# Reshaping a nanobody against a RelE/ParE family toxin

The target was a bacterial type II toxin-antitoxin system toxin of the RelE/ParE family.

Target sequence: MFSVDFYREEDGSKPVGDFIRTLDVKMKAKVVSDLHRLEMLGNEARSPLSKFLEDDIFELRTILGNNIVRILYFFDEDEIIIATNGFVKKQQKTPRSEILLAKQRRTIYLKRKEGRR

Starting nanobody, numbered sequentially along the chain: EVQLVESGGGLVQPGGSLRLSCAASGFTFSRNWMSWVRQAPGKGLEWIGVIFTINLELYNPSLKSLVTISRDNSKNTLYLQMNSLRAEDTATYYCARVPPGLLWPSLSAMDIWGQGTTVTVSS

Computed backbone of the complex, before any changes:
């Protein structure tokens, strides 16, 4: 069973957590339910729940009615999933800026992990 | 033996604050969603909110401004912070375990309950 954790900024804040708190009650519940499904499925998660984007960056896709929320994530060792950023779908294609942000946060996360060893 | 034990109840003056605790044992606390529910004298159960395994909360909208749910997985303890208490907040407060996967708040999804702790708001 995998564990989902949220990327943490240096000040301790969690951007994905902050993003989820902005959602209305129904969408928040659906996002949390989908994160739980991702923990259960791990690397077996696939469309429509999850989509591979590029360079080992994945996208969790939560759909409720006409509203779509996306959370980008990557796999770490020991069956850990790190959720890096979340956003509301405004265009069909995932914005380049969000993918680059996910990669940047992955780099920071991995450097911190090596320093804490 | 699976067990939930609430504490921290008592008499408090209107406008006061109170923090309730729920000590969990006999199961993997960090892998379960947890909820607070209250029951005023002569009334039905009122759901307060749920906290997920990832430290996110979902509240009853009518109570959102009055309460804060938190958890400490290292101490297997669930907390309920209540502020600006009023007489209508007089109730027995229960904690309950919620198996993960709940899409909507549902009292029927809560499989293990504590015995409750009583909060009385009175001048």
């Amino acid at each position: 069973m995998f564990s989902v954790d949220f990327y943490r900024e240096e000040d301790g804040s969690k951007p994905v957590g902050d993003f989820i708190r902005t959602l209305d009650v129904k969408m928040k519940a659906k996002v949390v339910s989908d994160l739980h499904r991702l923990e259960m499925l791990g690397n077996e998660a696939r469309s429509p729940l999850s989509k591979f984007l590029e360079d080992d960056i994945f996208e969790l896709r939560t759909i409720l009615g006409n509203n779509i929320v996306r959370i980008l994530y990557f796999f770490d060792e020991d069956e850990i999933i790190i959720a890096t950023n979340g956003f509301v779908k405004k265009q069909q294609k995932t914005p380049r800026s969000e993918i680059l942000l996910a990669k940047q946060r992955r780099t920071i996360y991995l450097k911190r992990k090596e320093g804490r060893r | 033996e699976v067990q939930l034990v609430e504490s921290g109840g008592g008499l408090v003056q209107p406008g006061g604050s109170l923090r309730l605790s729920c000590a969990a044992s006999g199961f993997t606390f960090s892998r379960n969603w947890m909820s607070w529910v209250r029951q005023a004298p002569g009334k039905g159960l009122e759901w307060i909110g749920v906290i997920f395994t990832i430290n996110l909360e979902l509240y009853n909208p009518s109570l959102k401004s009055l309460v804060t749910i938190s958890r400490d997985n290292s101490k297997n303890t669930l907390y309920l912070q209540m502020n600006s208490l009023r007489a209508e907040d007089t109730a027995t407060y229960y904690c309950a375990r919620v198996p993960p996967g709940l899409l909507w708040p549902s009292l029927s999804a809560m499989d293990i309950w504590g015995q409750g702790t009583t909060v009385t708001v009175s001048s």

All structures and binding outcomes here were predicted by computer, and none was measured in the laboratory.

## Around target Val32 and Phe6

Step 1 made the replacements R31S+W33F in the binder's CDR1, where Arg31 lay against target Met1 and Trp33 against target Val32. With these changes, predicted affinity slipped. The variant could not be placed reliably on the target, perhaps because the smaller ring covered Val32 less well. The starting design remained the current lead.

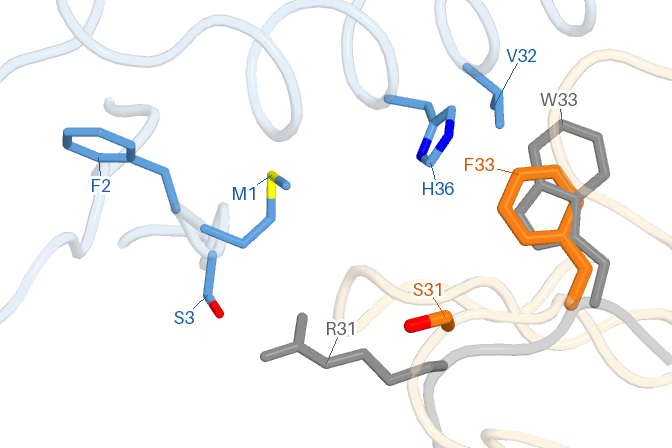
R31S+W33F near target Met1, Val32 and His36, with old side chains gray, new ones orange and target residues blue. Here and below, any dashes link polar atoms that lie close in one sampled model; the discussion ignores those that don't recur across predictions.

Step 2 tried R31S+W33F+W104F, combining the same pair with a change to CDR3's Trp104, which rested on target Lys26. Binding was expected to decrease relative to the current lead. No dependable complex emerged, so trimming a second tryptophan did not rescue the pair.

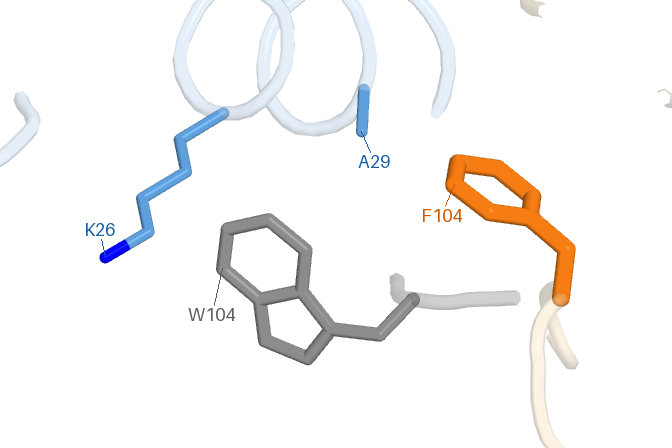
W104F beside target Lys26 and Ala29.

Step 3 was F52V+L56V+W104Y. In CDR2, Phe52 covered target Val32 and Leu56 nestled among target Gly17, Ile20 and Arg21, while Trp104 met target Lys26. The variant lost predicted affinity. Its position was uncertain, but the two short valines may have failed to reach the target's helices.

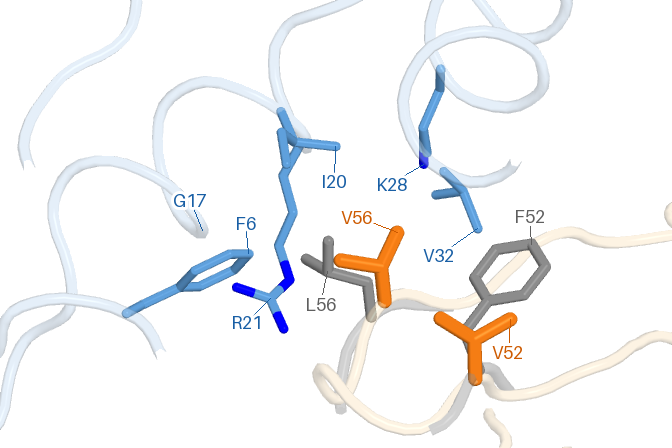
F52V+L56V with target Gly17, Ile20, Arg21 and Val32.

Step 4, W33F+I54T, altered the tryptophan on target Val32 and the CDR2 isoleucine on target Phe6. The computed change in binding was a decrease. No reliable contacts could be read, though removing nonpolar surface from two loops at once was a plausible cause.

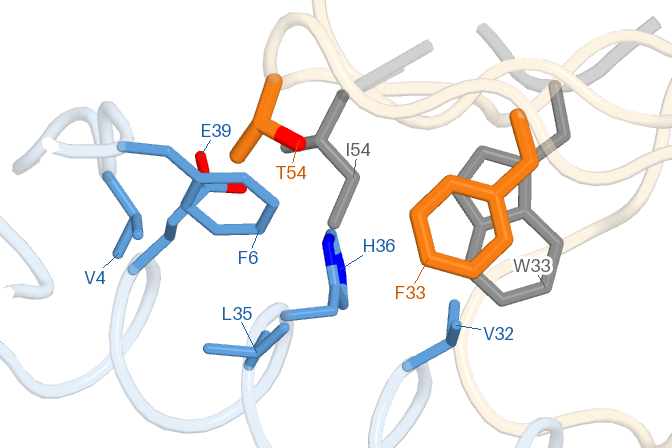
W33F+I54T near target Phe6, Val32 and His36.

Step 5 introduced I54T+W104F at the residues touching target Phe6 and Lys26, respectively. With this pair, modelled affinity fell. The binder found no well-defined position, and the loss could not be assigned to either replacement.

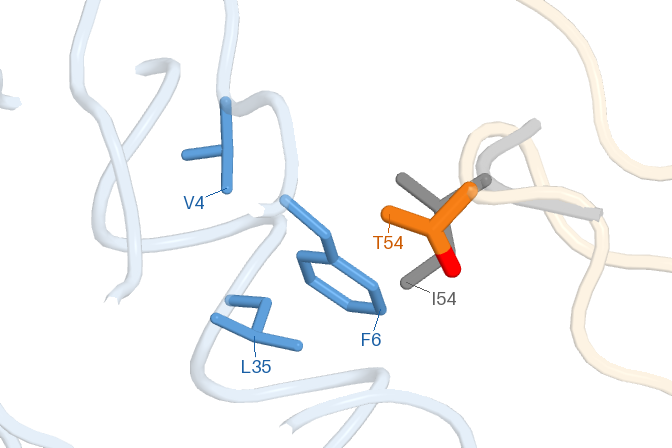
I54T facing target Val4, Phe6 and Leu35.

## The flank at target Arg21 and Val25

Step 6 made F52L+E57Y+L58I in CDR2. Phe52 sat on target Val32, Glu57 formed a salt bridge with target Arg21, and Leu58 touched target Val25. Binding was expected to be weaker than that of the current lead. The geometry was unresolved, but losing both a flat ring and a complementary charge could have been responsible.

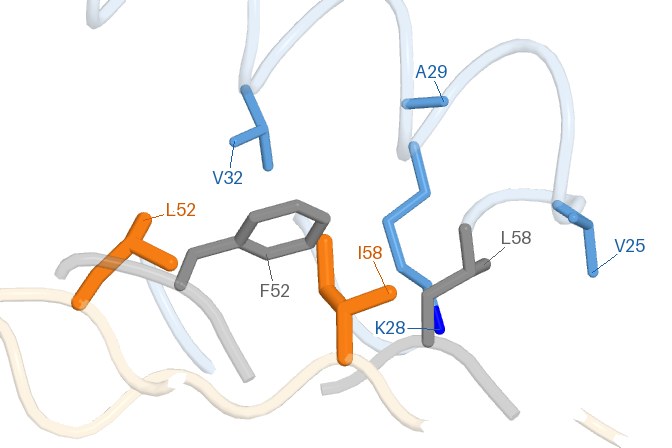
F52L+L58I alongside target Val25, Lys28 and Val32.

Step 7 was L56E+E57D+G101S. Leu56 contacted target Gly17, Ile20 and Arg21, Glu57 paired with that arginine, and CDR3's Gly101 grazed target Ser33 and His36. The variant lost affinity in the prediction and had no trustworthy placement. A carboxylate in leucine's largely nonpolar niche was one likely burden, since burying a charge strips it of water.

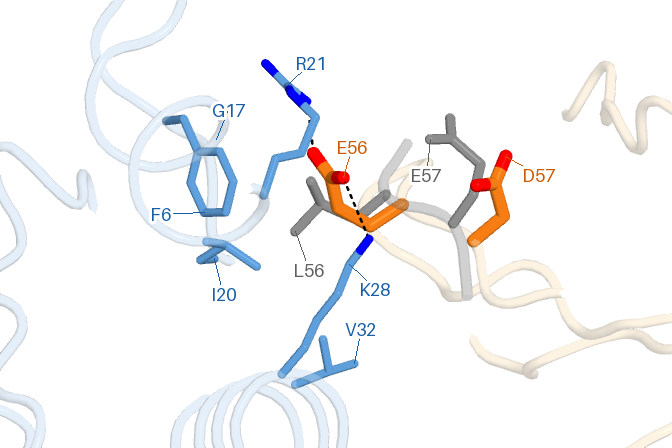
L56E+E57D near target Gly17, Ile20 and Arg21.

Step 8 combined R31S+W104F+P105N. Arg31 lay on target Met1 and Trp104 on target Lys26, while Pro105 had no lasting partner. The predicted change in binding was an increase, and the variant became the current lead.

The binder shifted on the target. Phe104 settled against target Val25, Lys28 and Ala29, Asn105 brushed Val25, and Ser31 made no stable contact. Trp33 gained target Ala29 and Ile54 gained target Leu35. At target Arg21, Glu57 traded its salt bridge for a backbone hydrogen bond, while Asn55 and Leu56 lost their contacts. The compact phenyl ring appeared to suit this helix face. Because W104F had also appeared in losing variants, its fit probably depended on context, perhaps on the loop freedom gained by removing Pro105.

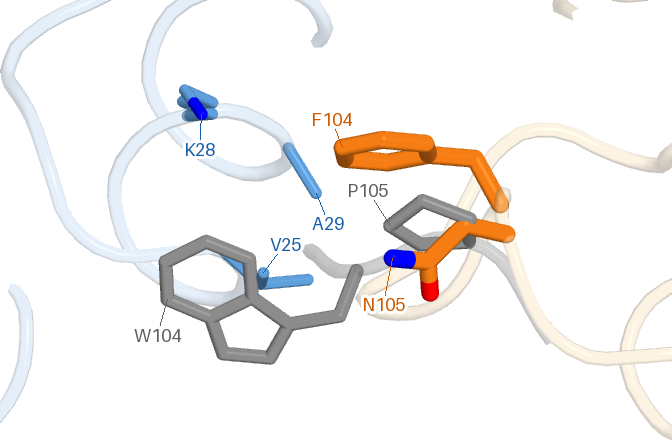
W104F+P105N with target Val25, Lys28 and Ala29.

Step 9 applied N55D+E57P+N105V. Asn55 skimmed target Asp5, Phe6, Arg8 and Lys14, Glu57 held the backbone hydrogen bond to target Arg21, and Asn105 just reached target Val25. With these replacements, predicted affinity dropped sharply. No reliable complex formed in the model. Proline, which restricts the backbone and lacks an amide hydrogen, may have disrupted the bond to Arg21.

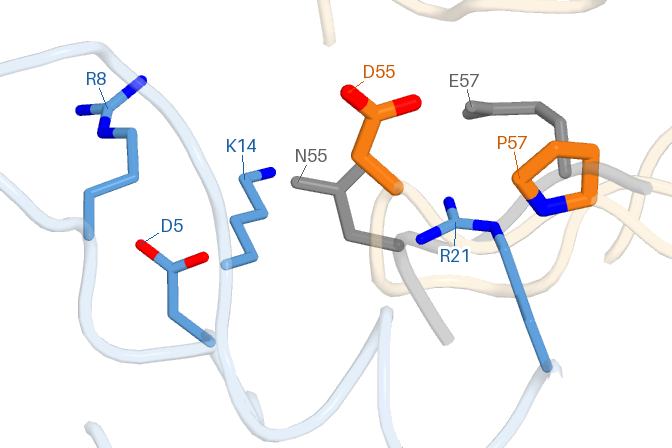
N55D+E57P among target Asp5, Arg8, Lys14 and Arg21.

## The loops around target His36

Step 10 was F52D+T53D+N55S. Phe52 covered target Val32, Thr53 leaned on and hydrogen-bonded to target His36, and Asn55 lightly touched the region around target Phe6. Binding was expected to fall far below that of the current lead. The variant could not be positioned with confidence, and two adjacent acids probably made poor partners for a surface built around valine.

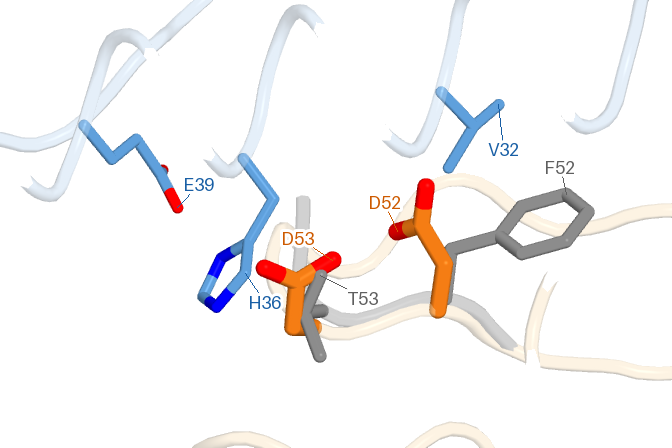
F52D+T53D beside target Val32, His36 and Glu39.

Step 11, P99I+L107P, removed one CDR3 proline and introduced another, at positions with no consistent target contact. The variant gained a great deal of predicted affinity and became the current lead.

Neither new residue engaged the target, yet other contacts changed. Trp33 exchanged target Ala29 for His36, Thr53 formed a hydrogen bond to target Glu39, and Ile54 exchanged target Val32 for Val4. Leu58 lost a contact with target Arg21. Relocating a rigid proline may have reshaped CDR3 and let the other loops seat better, although the contacts gave no direct explanation and the two replacements were not separated.

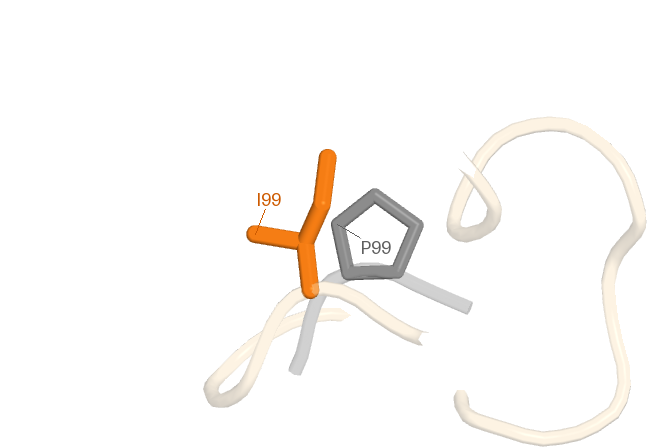
P99I, with no target residue close enough to be drawn.

Step 12 made S31N+G101P+N105T. Ser31 had no regular partner, while Gly101 and Asn105 only grazed target Ser33 and Val25, respectively. With this set, modelled affinity fell steeply. Asn31 brushed target Met1 and His36, Thr105 still skimmed Val25, and Pro101 made no lasting contact. Phe104 lost a contact it had in the current lead, with target Val32. Putting proline in place of flexible glycine may have distorted the loop that presented this ring.

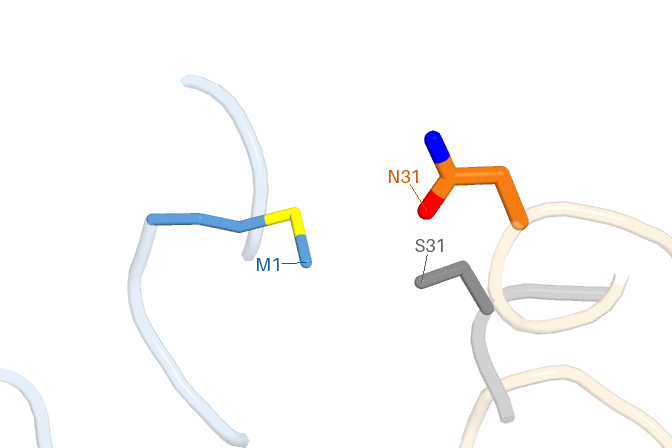
S31N next to target Met1.

## The target's strand and neighboring helix

Step 13 was F29L+I54V+N105P. Phe29 in CDR1 made no sustained contact, Ile54 lay among target Val4, Phe6 and Leu35, and Asn105 brushed target Val25. The computed change in binding was a large decrease. No dependable structure explained it, but restoring Pro105 might have undone the CDR3 arrangement from step 8.

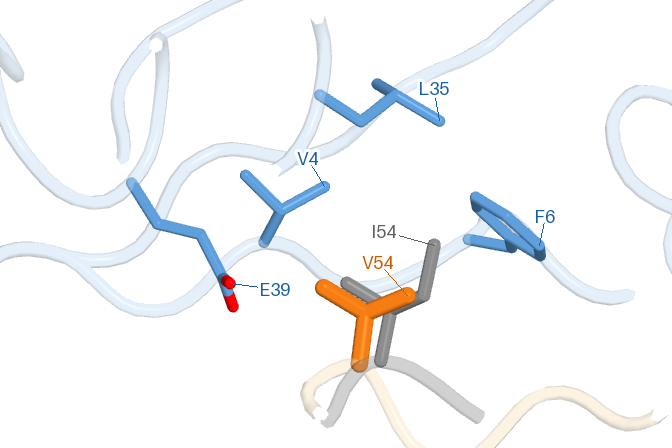
I54V near target Val4, Phe6 and Leu35.

Step 14 tried F52L+T53N+F104Y. Phe52 rested on target Val32, Thr53 bonded to target Glu39, and Phe104 spanned target Val25, Lys28, Ala29 and Val32. Binding was expected to decrease relative to the current lead.

Leu52 kept its partner, but Asn53 scarcely reached target Glu39, and Tyr104 retained only target Ala29 and Val32. Ile54 lost target Leu35, Leu56 gained target Gly17, and Glu57 returned from a backbone bond to a salt bridge with target Arg21. The missing bond to Glu39 and the ring's smaller footprint probably outweighed these gains.

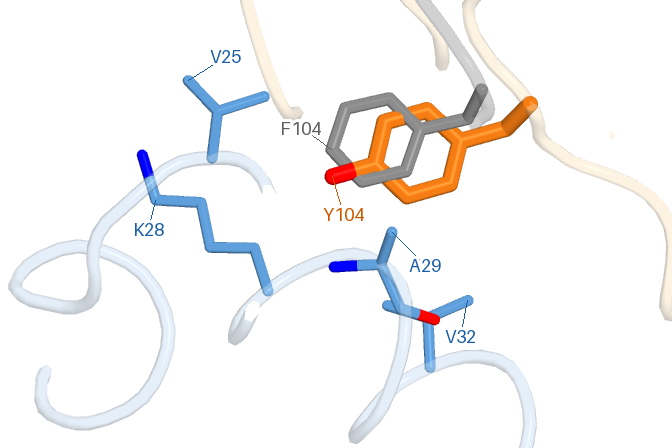
F104Y with target Val25, Lys28, Ala29 and Val32.

Step 15 repeated W33F+I54T on the current lead, where Trp33 covered target Val32 and His36, and Ile54 met target Val4, Phe6 and Leu35. The variant lost much predicted affinity and had no reliable placement. Every variant carrying W33F had fared worse, suggesting that phenylalanine could not stand in for the broad indole ring.

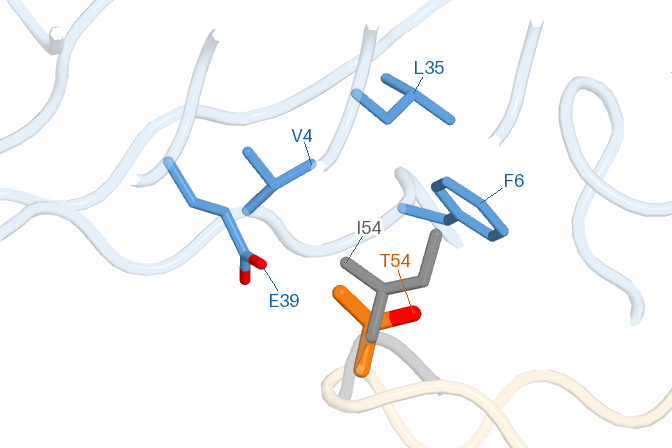
I54T beside target Val4, Phe6, Leu35 and Glu39.

Step 16 made L103D+A109S+D111T in CDR3. Leu103 lay against target Val25, and the other two residues had no persistent contacts. The predicted change in binding was a large decrease. The complex was poorly defined, but an acid facing valine was a plausible cause, as was altered support for the loop.

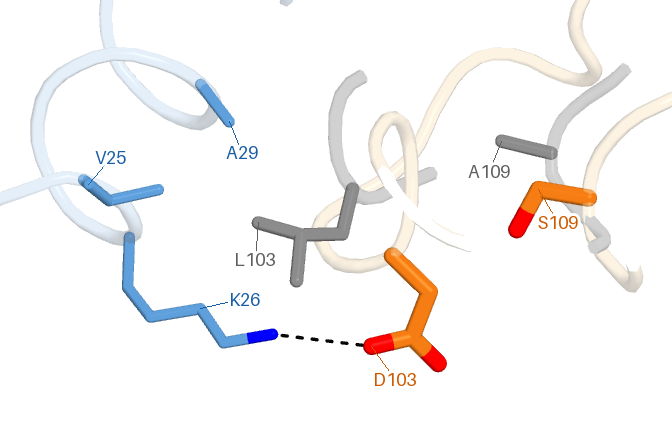
L103D+A109S with target Val25, Lys26 and Ala29.

Step 17 combined F29V+I54T+S106D. Of the old residues, only Ile54 consistently touched the target, at Val4, Phe6 and Leu35. With these replacements, predicted affinity climbed, and the variant became the current lead.

Thr54 kept target Val4 and Phe6 but gave up Leu35, while Val29 and Asp106 formed no stable contacts. Leu56 gained target Gly17, and Asn55 lost a backbone hydrogen bond to target Lys14. Threonine, branched like isoleucine, could apparently still fit against the strand, so the earlier losses with I54T may have reflected its companions or background. The contacts did not explain the gain itself.

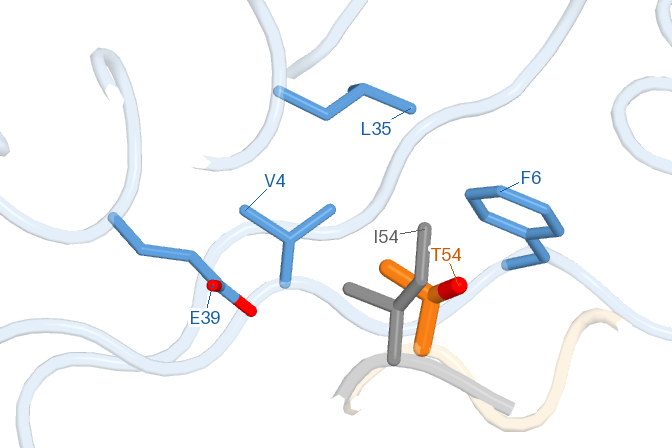
I54T among target Val4, Phe6, Leu35 and Glu39.

Step 18, F52R+T53A, replaced the ring on target Val32 and the threonine bonded to target Glu39. Binding was expected to decrease greatly relative to the current lead. No convincing placement emerged. Arginine probably suited the nonpolar patch poorly, and alanine had no hydroxyl to offer the glutamate.

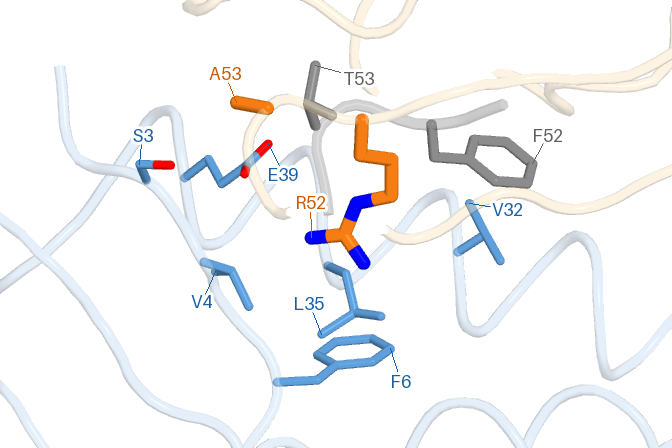
F52R+T53A near target Phe6, Val32, Leu35 and Glu39.

## What this target wants from a binder

The best design came from step 17 and was predicted to bind far better than the start, with a confidently modelled interface. It carried F29V+R31S+I54T+P99I+W104F+P105N+S106D+L107P.

Final sequence: EVQLVESGGGLVQPGGSLRLSCAASGFTVSSNWMSWVRQAPGKGLEWIGVIFTTNLELYNPSLKSLVTISRDNSKNTLYLQMNSLRAEDTATYYCARVIPGLLFNDPSAMDIWGQGTTVTVSS

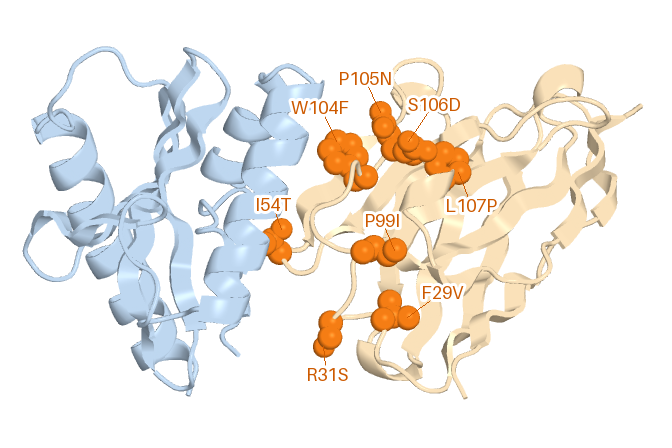
The whole final complex, with the target pale blue, the binder pale orange and side chains that differ from the start as orange spheres.

The predictions favored nonpolar cover for the target helix running from Val25 to Glu39. Binder Trp33, Phe52 and Phe104 converged on target Val32, with Phe104 extending to target Lys28 and Ala29. Leu58 also met Lys28, and Pro100 joined Trp33 on target His36. Beside this core, the favored residues were a branched Thr54 on target Val4 and Phe6, and a nonpolar Leu56 on target Phe6, Gly17 and Ile20. Thr53 supplied a hydrogen bond to target Glu39, and Glu57 made a backbone bond with target Arg21.

The predictions disfavored variants with charges at binder positions 52, 53, 56 or 103, a smaller ring at 33, no ring at 52, or proline at 57 or 101. Because replacements always came in groups, these preferences remained inferences. Every predicted gain included a CDR3 replacement outside the stable contacts, suggesting that loop shape mattered alongside the side chains that touched the toxin.